# Substitutions in a minibinder against an FCD domain-containing protein

The target is an FCD domain-containing protein from Pseudomonadota: MTSPPAASPANEPPSLVDVLEEEIVLGYLLPRERLVEEEVAVRFGVKRHVARDAILRLERMGLVDRTPNKGAVVRMLTAREVEQIYAVREVLETLAAAQIPLPAAPALVERLAAVQARYATAVDAGDPRAAFRANIAFHDVLFGSCGNPHLAEAIRLFVQKVHGVRSNTAADPAHLARSRAEHEAMITALRDGDRARLVQLCRDHLVPSLTAYVAGLKRRGLA

The starting binder has 65 residues: MDLKKEYKKKRKRLREMYDDLSEEEIEKRLKEIIPHFFSEILKYNKKISKKELKKEEEFLKELSK

Predicted complex (target, then binder):
């Protein structure tokens, strides 16, 4: 069964969960910061149970730890936890890169180029929220093309676990420029049918955010 | 929503989490975070009165100085 085309994102505001997730990624909601149901409800003009449900969803996504009777605390992953999750990501994402049909169909290349254009526009505009959304969309399209929907879902699950890790690089212009160039190289490898290059690019793409996060923990004495 | 209260809470939290940041670096982050929260409140919370909005806008002006 094919899904209908997604409704235009420009016509609907992001959900409360999407906004809170982005704020964690951007570092606007800080590690170990408490999310109080009443404060969230007031901020967004929603009933308390709507805020509670959003916080429960963030907990299921691995972005917050709930405290009894009080709402949630933004999760801070240890260096060991992040390294372990990234080790799994490397295996899953390089496996997917090995399975994407090559040379890529022109329709896949066109979809990735369109998402990359949105990413490039967001980087040029200094809009890290839009860059984050476009980056997620790029990786979803790329790994969703591997022909194994179970692998694509596993990749999505493990990426979700580490969305907060990206807060150290999400607004860094040098990091965004590097990611932009890496995305463009991946599209070229797909077009050229260059399997070995595609796999290596996907592997190397993981390194900067992991390295930045672990370095940040060491600077704060939390490693 | 009280942006001045949020500013004080975020400032305290930034100091607690990042003891190696200068006050200038903390203030730079607050000047990004607090206007973002106001912008999202405007987008999602249509219940805010004109008086409340003016109060928060005055705070944002002081913050940008």
């Amino acid at each position: 069964m094919t899904s209908p085309p997604a409704a235009s994102p420009a016509n609907e505001p992001p959900s409360l969960v999407d906004v809170l997730e982005e704020e964690i990624v951007l570092g606007y909601l800080l590690p170990r910061e408490r999310l109080v149901e009443e404060e969230v409800a007031v901020r967004f003009g929603v009933k308390r149970h709507v805020a509670r449900d959003a916080i429960l969803r963030l907990e299921r996504m691995g972005l917050v730890d709930r405290t009894p009777n009080k709402g949630a605390v933004v999760r801070m992953l240890t260096a060991r936890e992040v390294e372990q999750i990234y080790a799994v990501r490397e295996v899953l994402e390089t496996l997917a890169a090995a399975q994407i049909p090559l040379p890529a169909a022109p329709a896949l290349v066109e979809r990735l180029a369109a998402v990359q254009a949105r990413y490039a526009t967001a980087v040029d505009a200094g809009d890290p929220r839009a860059a984050f959304r476009a980056n997620i969309a790029f990786h979803d399209v790329l790994f969703g093309s591997c022909g194994n929907p179970h692998l694509a879902e596993a990749i999505r699950l493990f990426v979700q676990k580490v969305h907060g890790v990206r807060s150290n690089t999400a607004a860094d212009p040098a990091h965004l420029a590097r990611s932009r160039a890496e995305h463009e190289a991946m599209i070229t490898a797909l077009r050229d049918g260059d399997r070995a290059r595609l796999v290596q690019l996907c592997r190397d793409h993981l390194v900067p955010s992991l390295t930045a996060y672990v370095a940040g923990l060491k600077r704060r004495g939390l490693a | 929503m009280d942006l001045k209260k949020e500013y004080k809470k975020k400032r305290k939290r930034l100091r607690e989490m990042y003891d190696d940041l200068s006050e200038e670096e903390i203030e730079k982050r607050l000047k990004e975070i607090i206007p973002h929260f106001f912008s999202e409140i405007l987008k999602y919370n249509k219940k805010i009165s004109k008086k409340e909005l003016k109060k928060e806008e005055e705070f944002l002006k002081e913050l940008s100085k």

The binder uses two helices. Helix 1 lies along a target loop running from Y28 to E33, which mixes nonpolar and charged side chains. Helix 2 meets target Y28 and a helical surface bearing target V19, E23, R43 and F44. All structures and binding changes here are computed, with nothing measured at the bench.

Each round modifies the template, meaning the best design so far. Residues belong to the binder unless labelled as the target's.

## Round 1: K43F and Y44M

On helix 2, K43 sits near the like charge of target R129. Y44 contacts target P13, V19 and F44 and hydrogen bonds to the backbone of target P14. The pair is predicted to impair binding and is dropped. F43 finds no lasting partner, while M44 keeps only target V19 and F44. Losing the tyrosine's ring and hydroxyl may be the cost, though K43F could contribute.

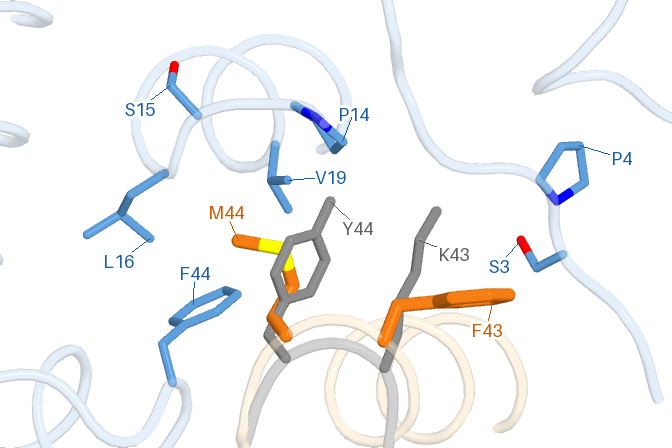
Y44M and K43F near target P14, V19 and F44, with old side chains gray, new ones orange and target residues blue. In every panel, a dashed line is a polar contact in that particular model; the discussion ignores those that don't recur across predictions.

## Round 2: Y44I

The same tyrosine now changes alone, to a branched aliphatic residue. This too is predicted to impair binding, so the starting design remains the template. I44 touches target S15, L16, V19 and F44, but the bond to target P14 disappears, as do H36's hydrogen bonds to target E23 and R129. Nonpolar contact apparently does not make up for them.

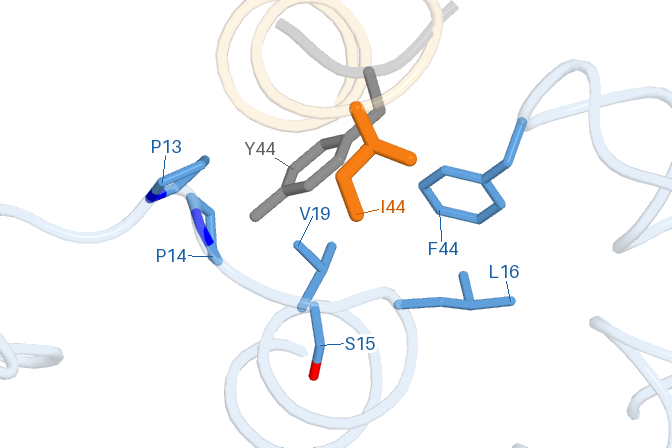
Y44I among target P13, P14, S15, L16, V19 and F44.

## Round 3: R13L and M17L

On helix 1, R13 lies against target L30 and R32, hydrogen bonding to the latter's backbone, and M17 rests on target P31. Together the leucines are predicted to improve binding, and both are kept. L13 gives up the hydrogen bond but contacts target L30, R32 and E33, while L17 reaches target P31 and R32. Leucine favors helices and probably suits the loop's exposed carbon atoms, although neither substitution can be credited separately.

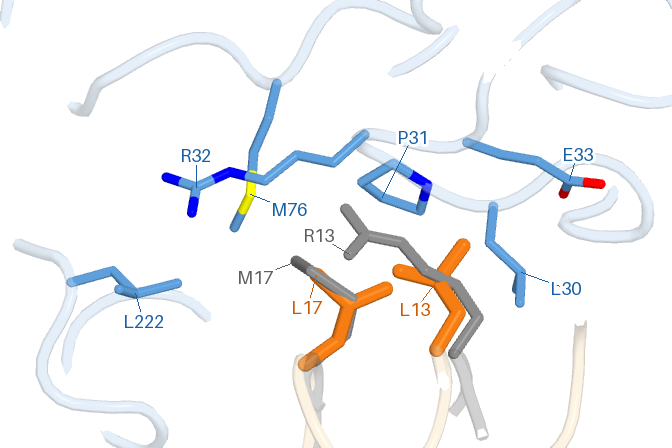
R13L and M17L beside target L30, P31, R32 and E33.

## Round 4: E6D and P35K

E6, on helix 1, is close to the negative charge of target E33. P35, within helix 2, has no consistent target contact. The prediction is improved binding, and both substitutions join the template. D6 is still near target E33, and K35 stays off the interface. Elsewhere, L17 gains target M76 and F37 gains target L29, while K10 loses its hydrogen bond to the backbone of target Y28. Removing a proline may steady the helix, but the contacts do not settle the cause.

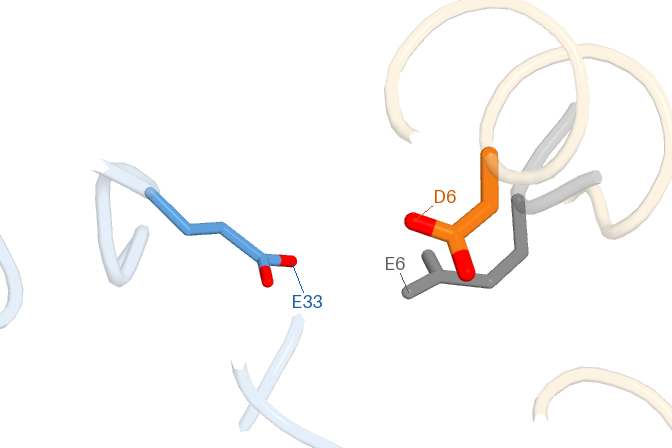
E6D next to target E33.

## Round 5: L13P and E40I

L13 covers target L30, R32 and E33, while E40 on helix 2 now sits near the like charge of target E23. This combination is predicted to impair binding severely and is discarded. No reliable bound arrangement emerges, so new contacts cannot be read. Proline is the likelier culprit, since it lacks the backbone NH a helix needs, but its effect is not isolated.

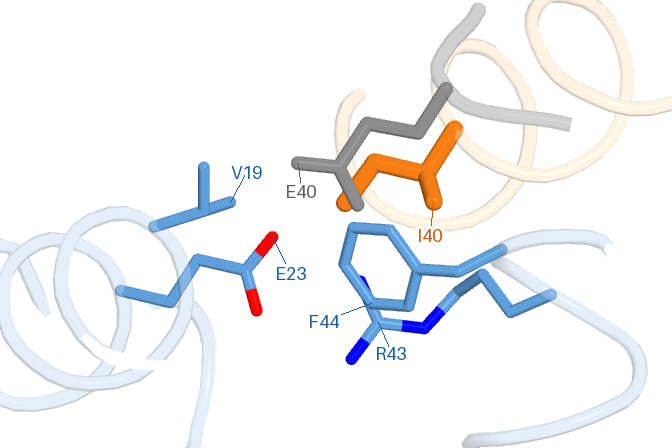
E40I near target V19, E23, R43 and F44, with the variant overlaid on the template's pose.

## Round 6: E40L

Leucine replaces the acid facing target E23. Predicted binding is essentially unchanged, and the template keeps E40. L40 removes the charge pairing and contacts target E23 and F44, which suggests that this repulsion is not a major limitation.

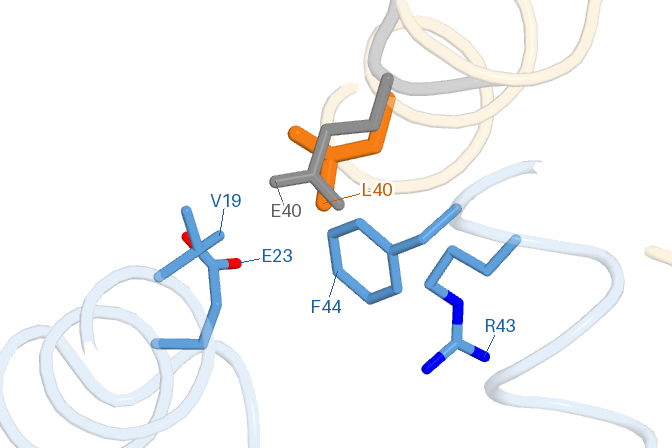
E40L with target V19, E23, R43 and F44.

## Round 7: D6S and Y44A

D6 neighbors target E33, and Y44 by now touches only target F44. Shrinking both makes little difference to predicted binding, and neither change is kept. S6 and A44 have no regular target partners. Y44 has fewer contacts to lose than in rounds 1 and 2, which may explain the tolerance, although the two substitutions could also offset each other.

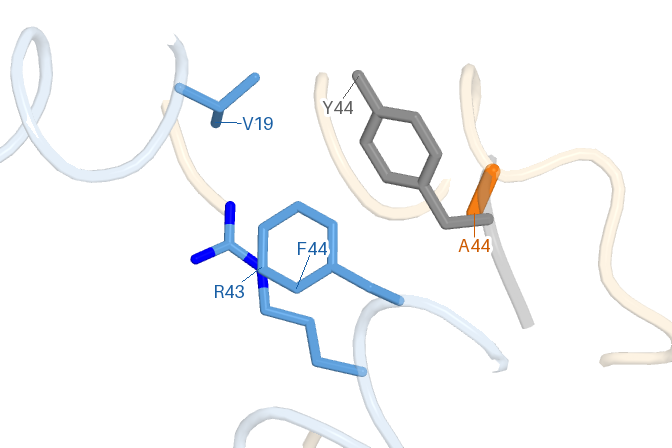
Y44A near target V19, R43 and F44.

## Round 8: L13Y and Y18E

L13 sits on target L30, R32 and E33, and Y18, in the loop between the binder's helices, leans on target R220. The substitutions are predicted to impair binding, so the template stands. Y13 keeps those neighbors and adds a hydrogen bond to the backbone of target R34, while E18 forms a salt bridge with target R220. These apparent gains do not explain the result. Possibly the new polar groups pay more to shed water than they recover.

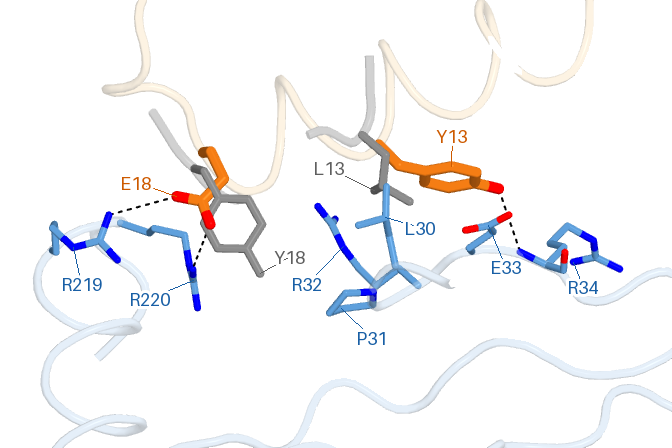
L13Y and Y18E with target L30, R32, E33, R34 and R220.

## Round 9: D19S

D19, also in the connecting loop, only grazes target R219 and R220. Serine here is predicted to improve binding and is carried forward. S19 itself just brushes target R220, but D20 now packs against that arginine and L17 picks up contact with target R32 again. The benefit looks indirect, perhaps a loop conformation that seats the neighbors better.

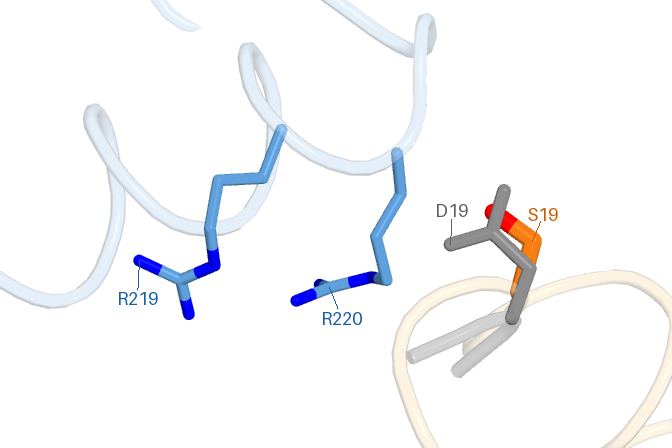
D19S beside target R219 and R220.

## Round 10: E24K and H36Y

On helix 2, E24 is clear of the target, whereas H36 contacts target E23 and Y28 and hydrogen bonds to the former. Binding is predicted to stay about level, and the pair is not adopted. K24 remains uninvolved and Y36 reproduces the histidine's contacts, so either polar ring seems able to fill this role.

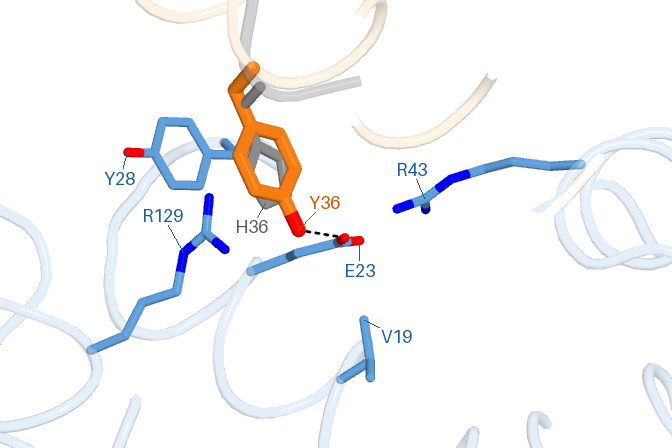
H36Y with target V19, E23, Y28, R43 and R129.

## Round 11: D6G and L17E

D6 lies near target E33. L17 contacts target P31, R32 and M76, and its backbone hydrogen bonds to target R220. The pair is predicted to impair binding sharply and is rejected. G6 makes no stable contact. E17 gains a salt bridge with target R220 but loses target R32 and M76, and L13 comes away from target L30 and R32. A charge probably disrupts this nonpolar cluster, and glycine may also weaken helix 1.

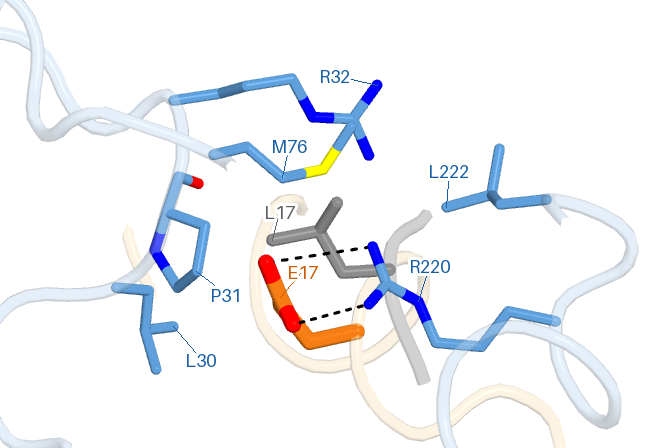
L17E among target P31, R32, M76 and R220.

## Round 12: L17M and S19D

Two starting residues return, replacing L17 against target P31, R32 and M76, and S19 at the edge of target R220. Impaired binding is predicted, so L17 and S19 stay. M17 packs only against target P31, and although D19 still skims target R220, Y18 and D20 stop packing there. Given round 9, S19D could account for the decline by itself, leaving methionine's share uncertain.

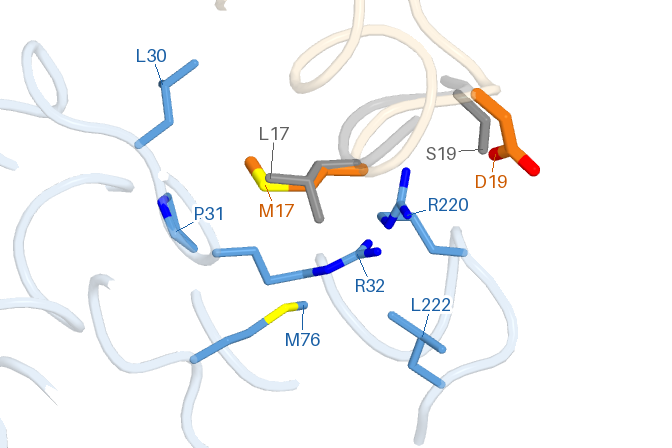
L17M and S19D near target P31, R32, M76 and R220.

## Round 13: R29I and I33Y

On helix 2, R29 makes glancing contact with target G27 and L30, and I33 rests on target Y28. These changes are predicted to impair binding and are set aside. I29 has no steady partner. Y33 spreads over target G27, Y28 and L30 and hydrogen bonds to the glycine's backbone, while D20 loses its packing against target R220. The larger ring may shift the binder, or the arginine may matter more than its contacts suggest.

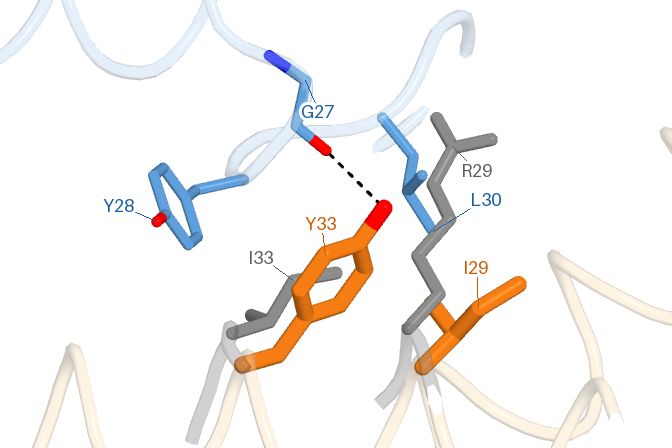
I33Y and R29I beside target G27, Y28 and L30.

## Round 14: I33E and N45I

I33 contacts target Y28. N45, just past helix 2, touches target G45 and hydrogen bonds to the backbone of target V42. A large impairment of binding is predicted, with no dependable placement of the binder, and the template is retained. Glutamate likely makes a poor partner for the aromatic ring, and isoleucine cannot reproduce an amide's hydrogen bond. Either could be responsible.

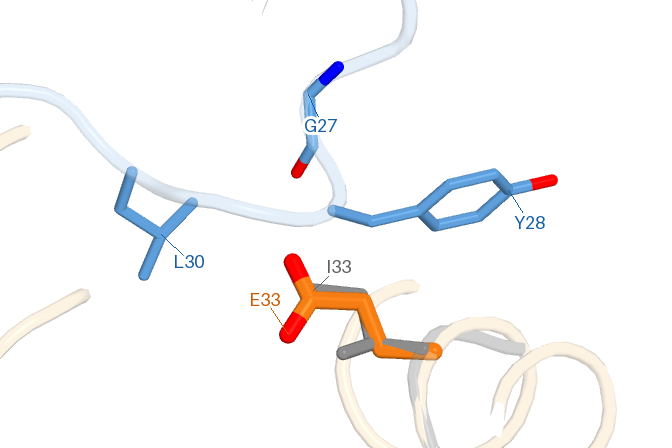
I33E near target G27, Y28 and L30, with the variant superimposed on the template's pose.

## Round 15: K10W and R29N

K10, on helix 1, lies across target L30 and forms a salt bridge with target E33, while R29 lightly meets target G27 and L30. Replacing both is predicted to impair binding greatly, and neither substitution is kept. The modelled complex is too uncertain to interpret. Tryptophan removes a complementary charge and adds bulk beside the target loop, a plausible cause, though R29N may contribute.

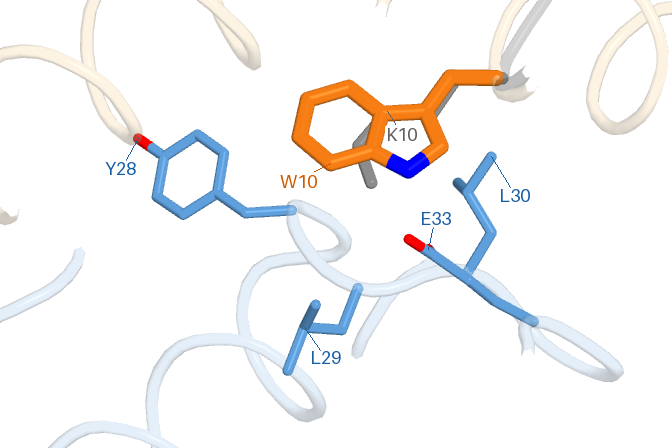
K10W with target Y28, L29, L30 and E33, with the variant placed on the template's pose.

## Round 16: Y44D

Y44, which touches target F44, becomes a short acid. This is predicted to leave binding much as it is, and Y44 stays. D44 has no persistent contact. Nearby, I41 and N45 lose interactions with target R43 and V42, while K9 switches its salt bridge from target E39 to target E33. As in round 7, the ring appears dispensable once its contacts have narrowed.

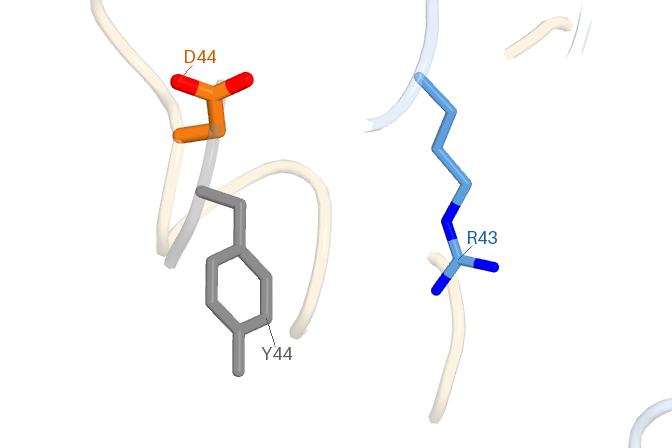
Y44D near target R43, with the old binder overlaid on the new pose.

## Round 17: Y18F

This removes the hydroxyl from the loop residue lying against target R220. No appreciable change in binding is predicted, so Y18 remains. F18 keeps target R220 and adds target P31, suggesting that the hydroxyl contributes little.

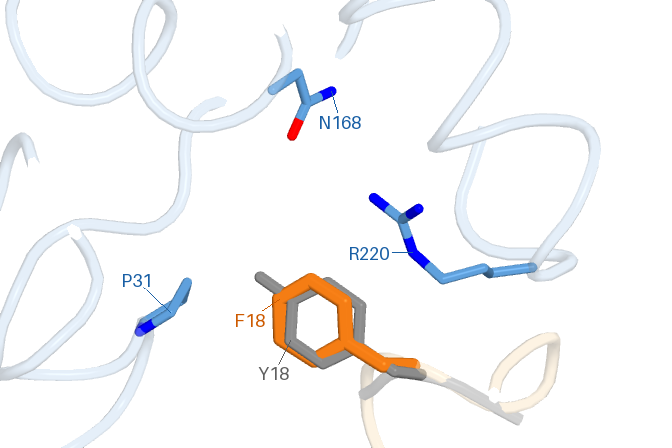
Y18F with target P31, N168 and R220.

## Round 18: L14I

L14, on helix 1, contacts target L30. With its isomer in place, predicted binding holds steady, and the template keeps leucine. I14 meets the same target residue, so the position seems to tolerate either branching pattern.

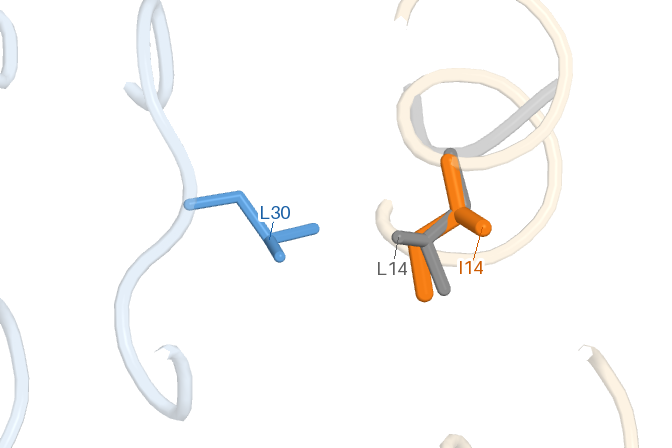
L14I against target L30.

## The resulting design

The best design is the template from round 9, carrying E6D, R13L, M17L, D19S and P35K. Together these are predicted to improve binding greatly over the start, and the interface is modelled with confidence.

Its sequence is: MDLKKDYKKKRKLLRELYSDLSEEEIEKRLKEIIKHFFSEILKYNKKISKKELKKEEEFLKELSK

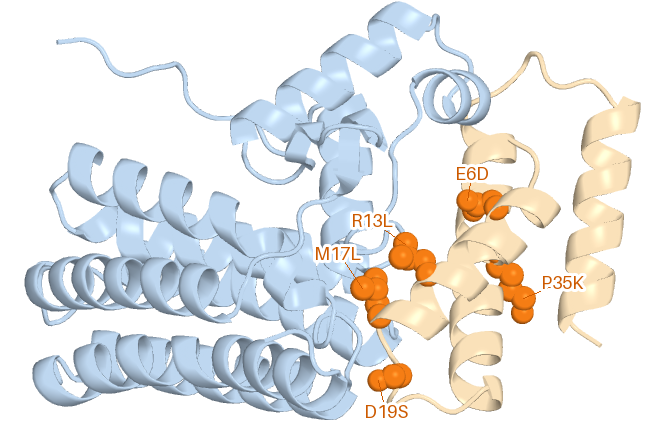
The whole final complex, with the target pale blue, the binder pale orange and side chains that differ from the start as orange spheres.

## What this target wants

The predictions favor a nonpolar face on helix 1 against target L30, P31, R32 and M76: leucines at 13 and 17, and leucine or isoleucine at 14. Beside them, K9 and K10 pair with target E39 and E33. In the connecting loop, they favor serine over aspartate at 19, with tyrosine or phenylalanine at 18 and with D20 facing target R219 and R220.

On helix 2, the favored arrangement has isoleucine at 33 against target Y28 and a hydrogen-bonding ring at 36 against target E23, followed by N45 reaching the backbone of target V42. Lysine in place of proline at 35 belongs to a favorable pair. Position 40 accepts glutamate or leucine, and tyrosine at 44 seems to matter only while it also reaches target P13, P14 and V19.

The predictions argue against proline at 13, acids at 17 or 33, and large aromatics at 10, 13 or 33, though all of these warnings come from paired substitutions. They favor preserving the nonpolar fit along the target loop over adding salt bridges or hydrogen bonds at its expense.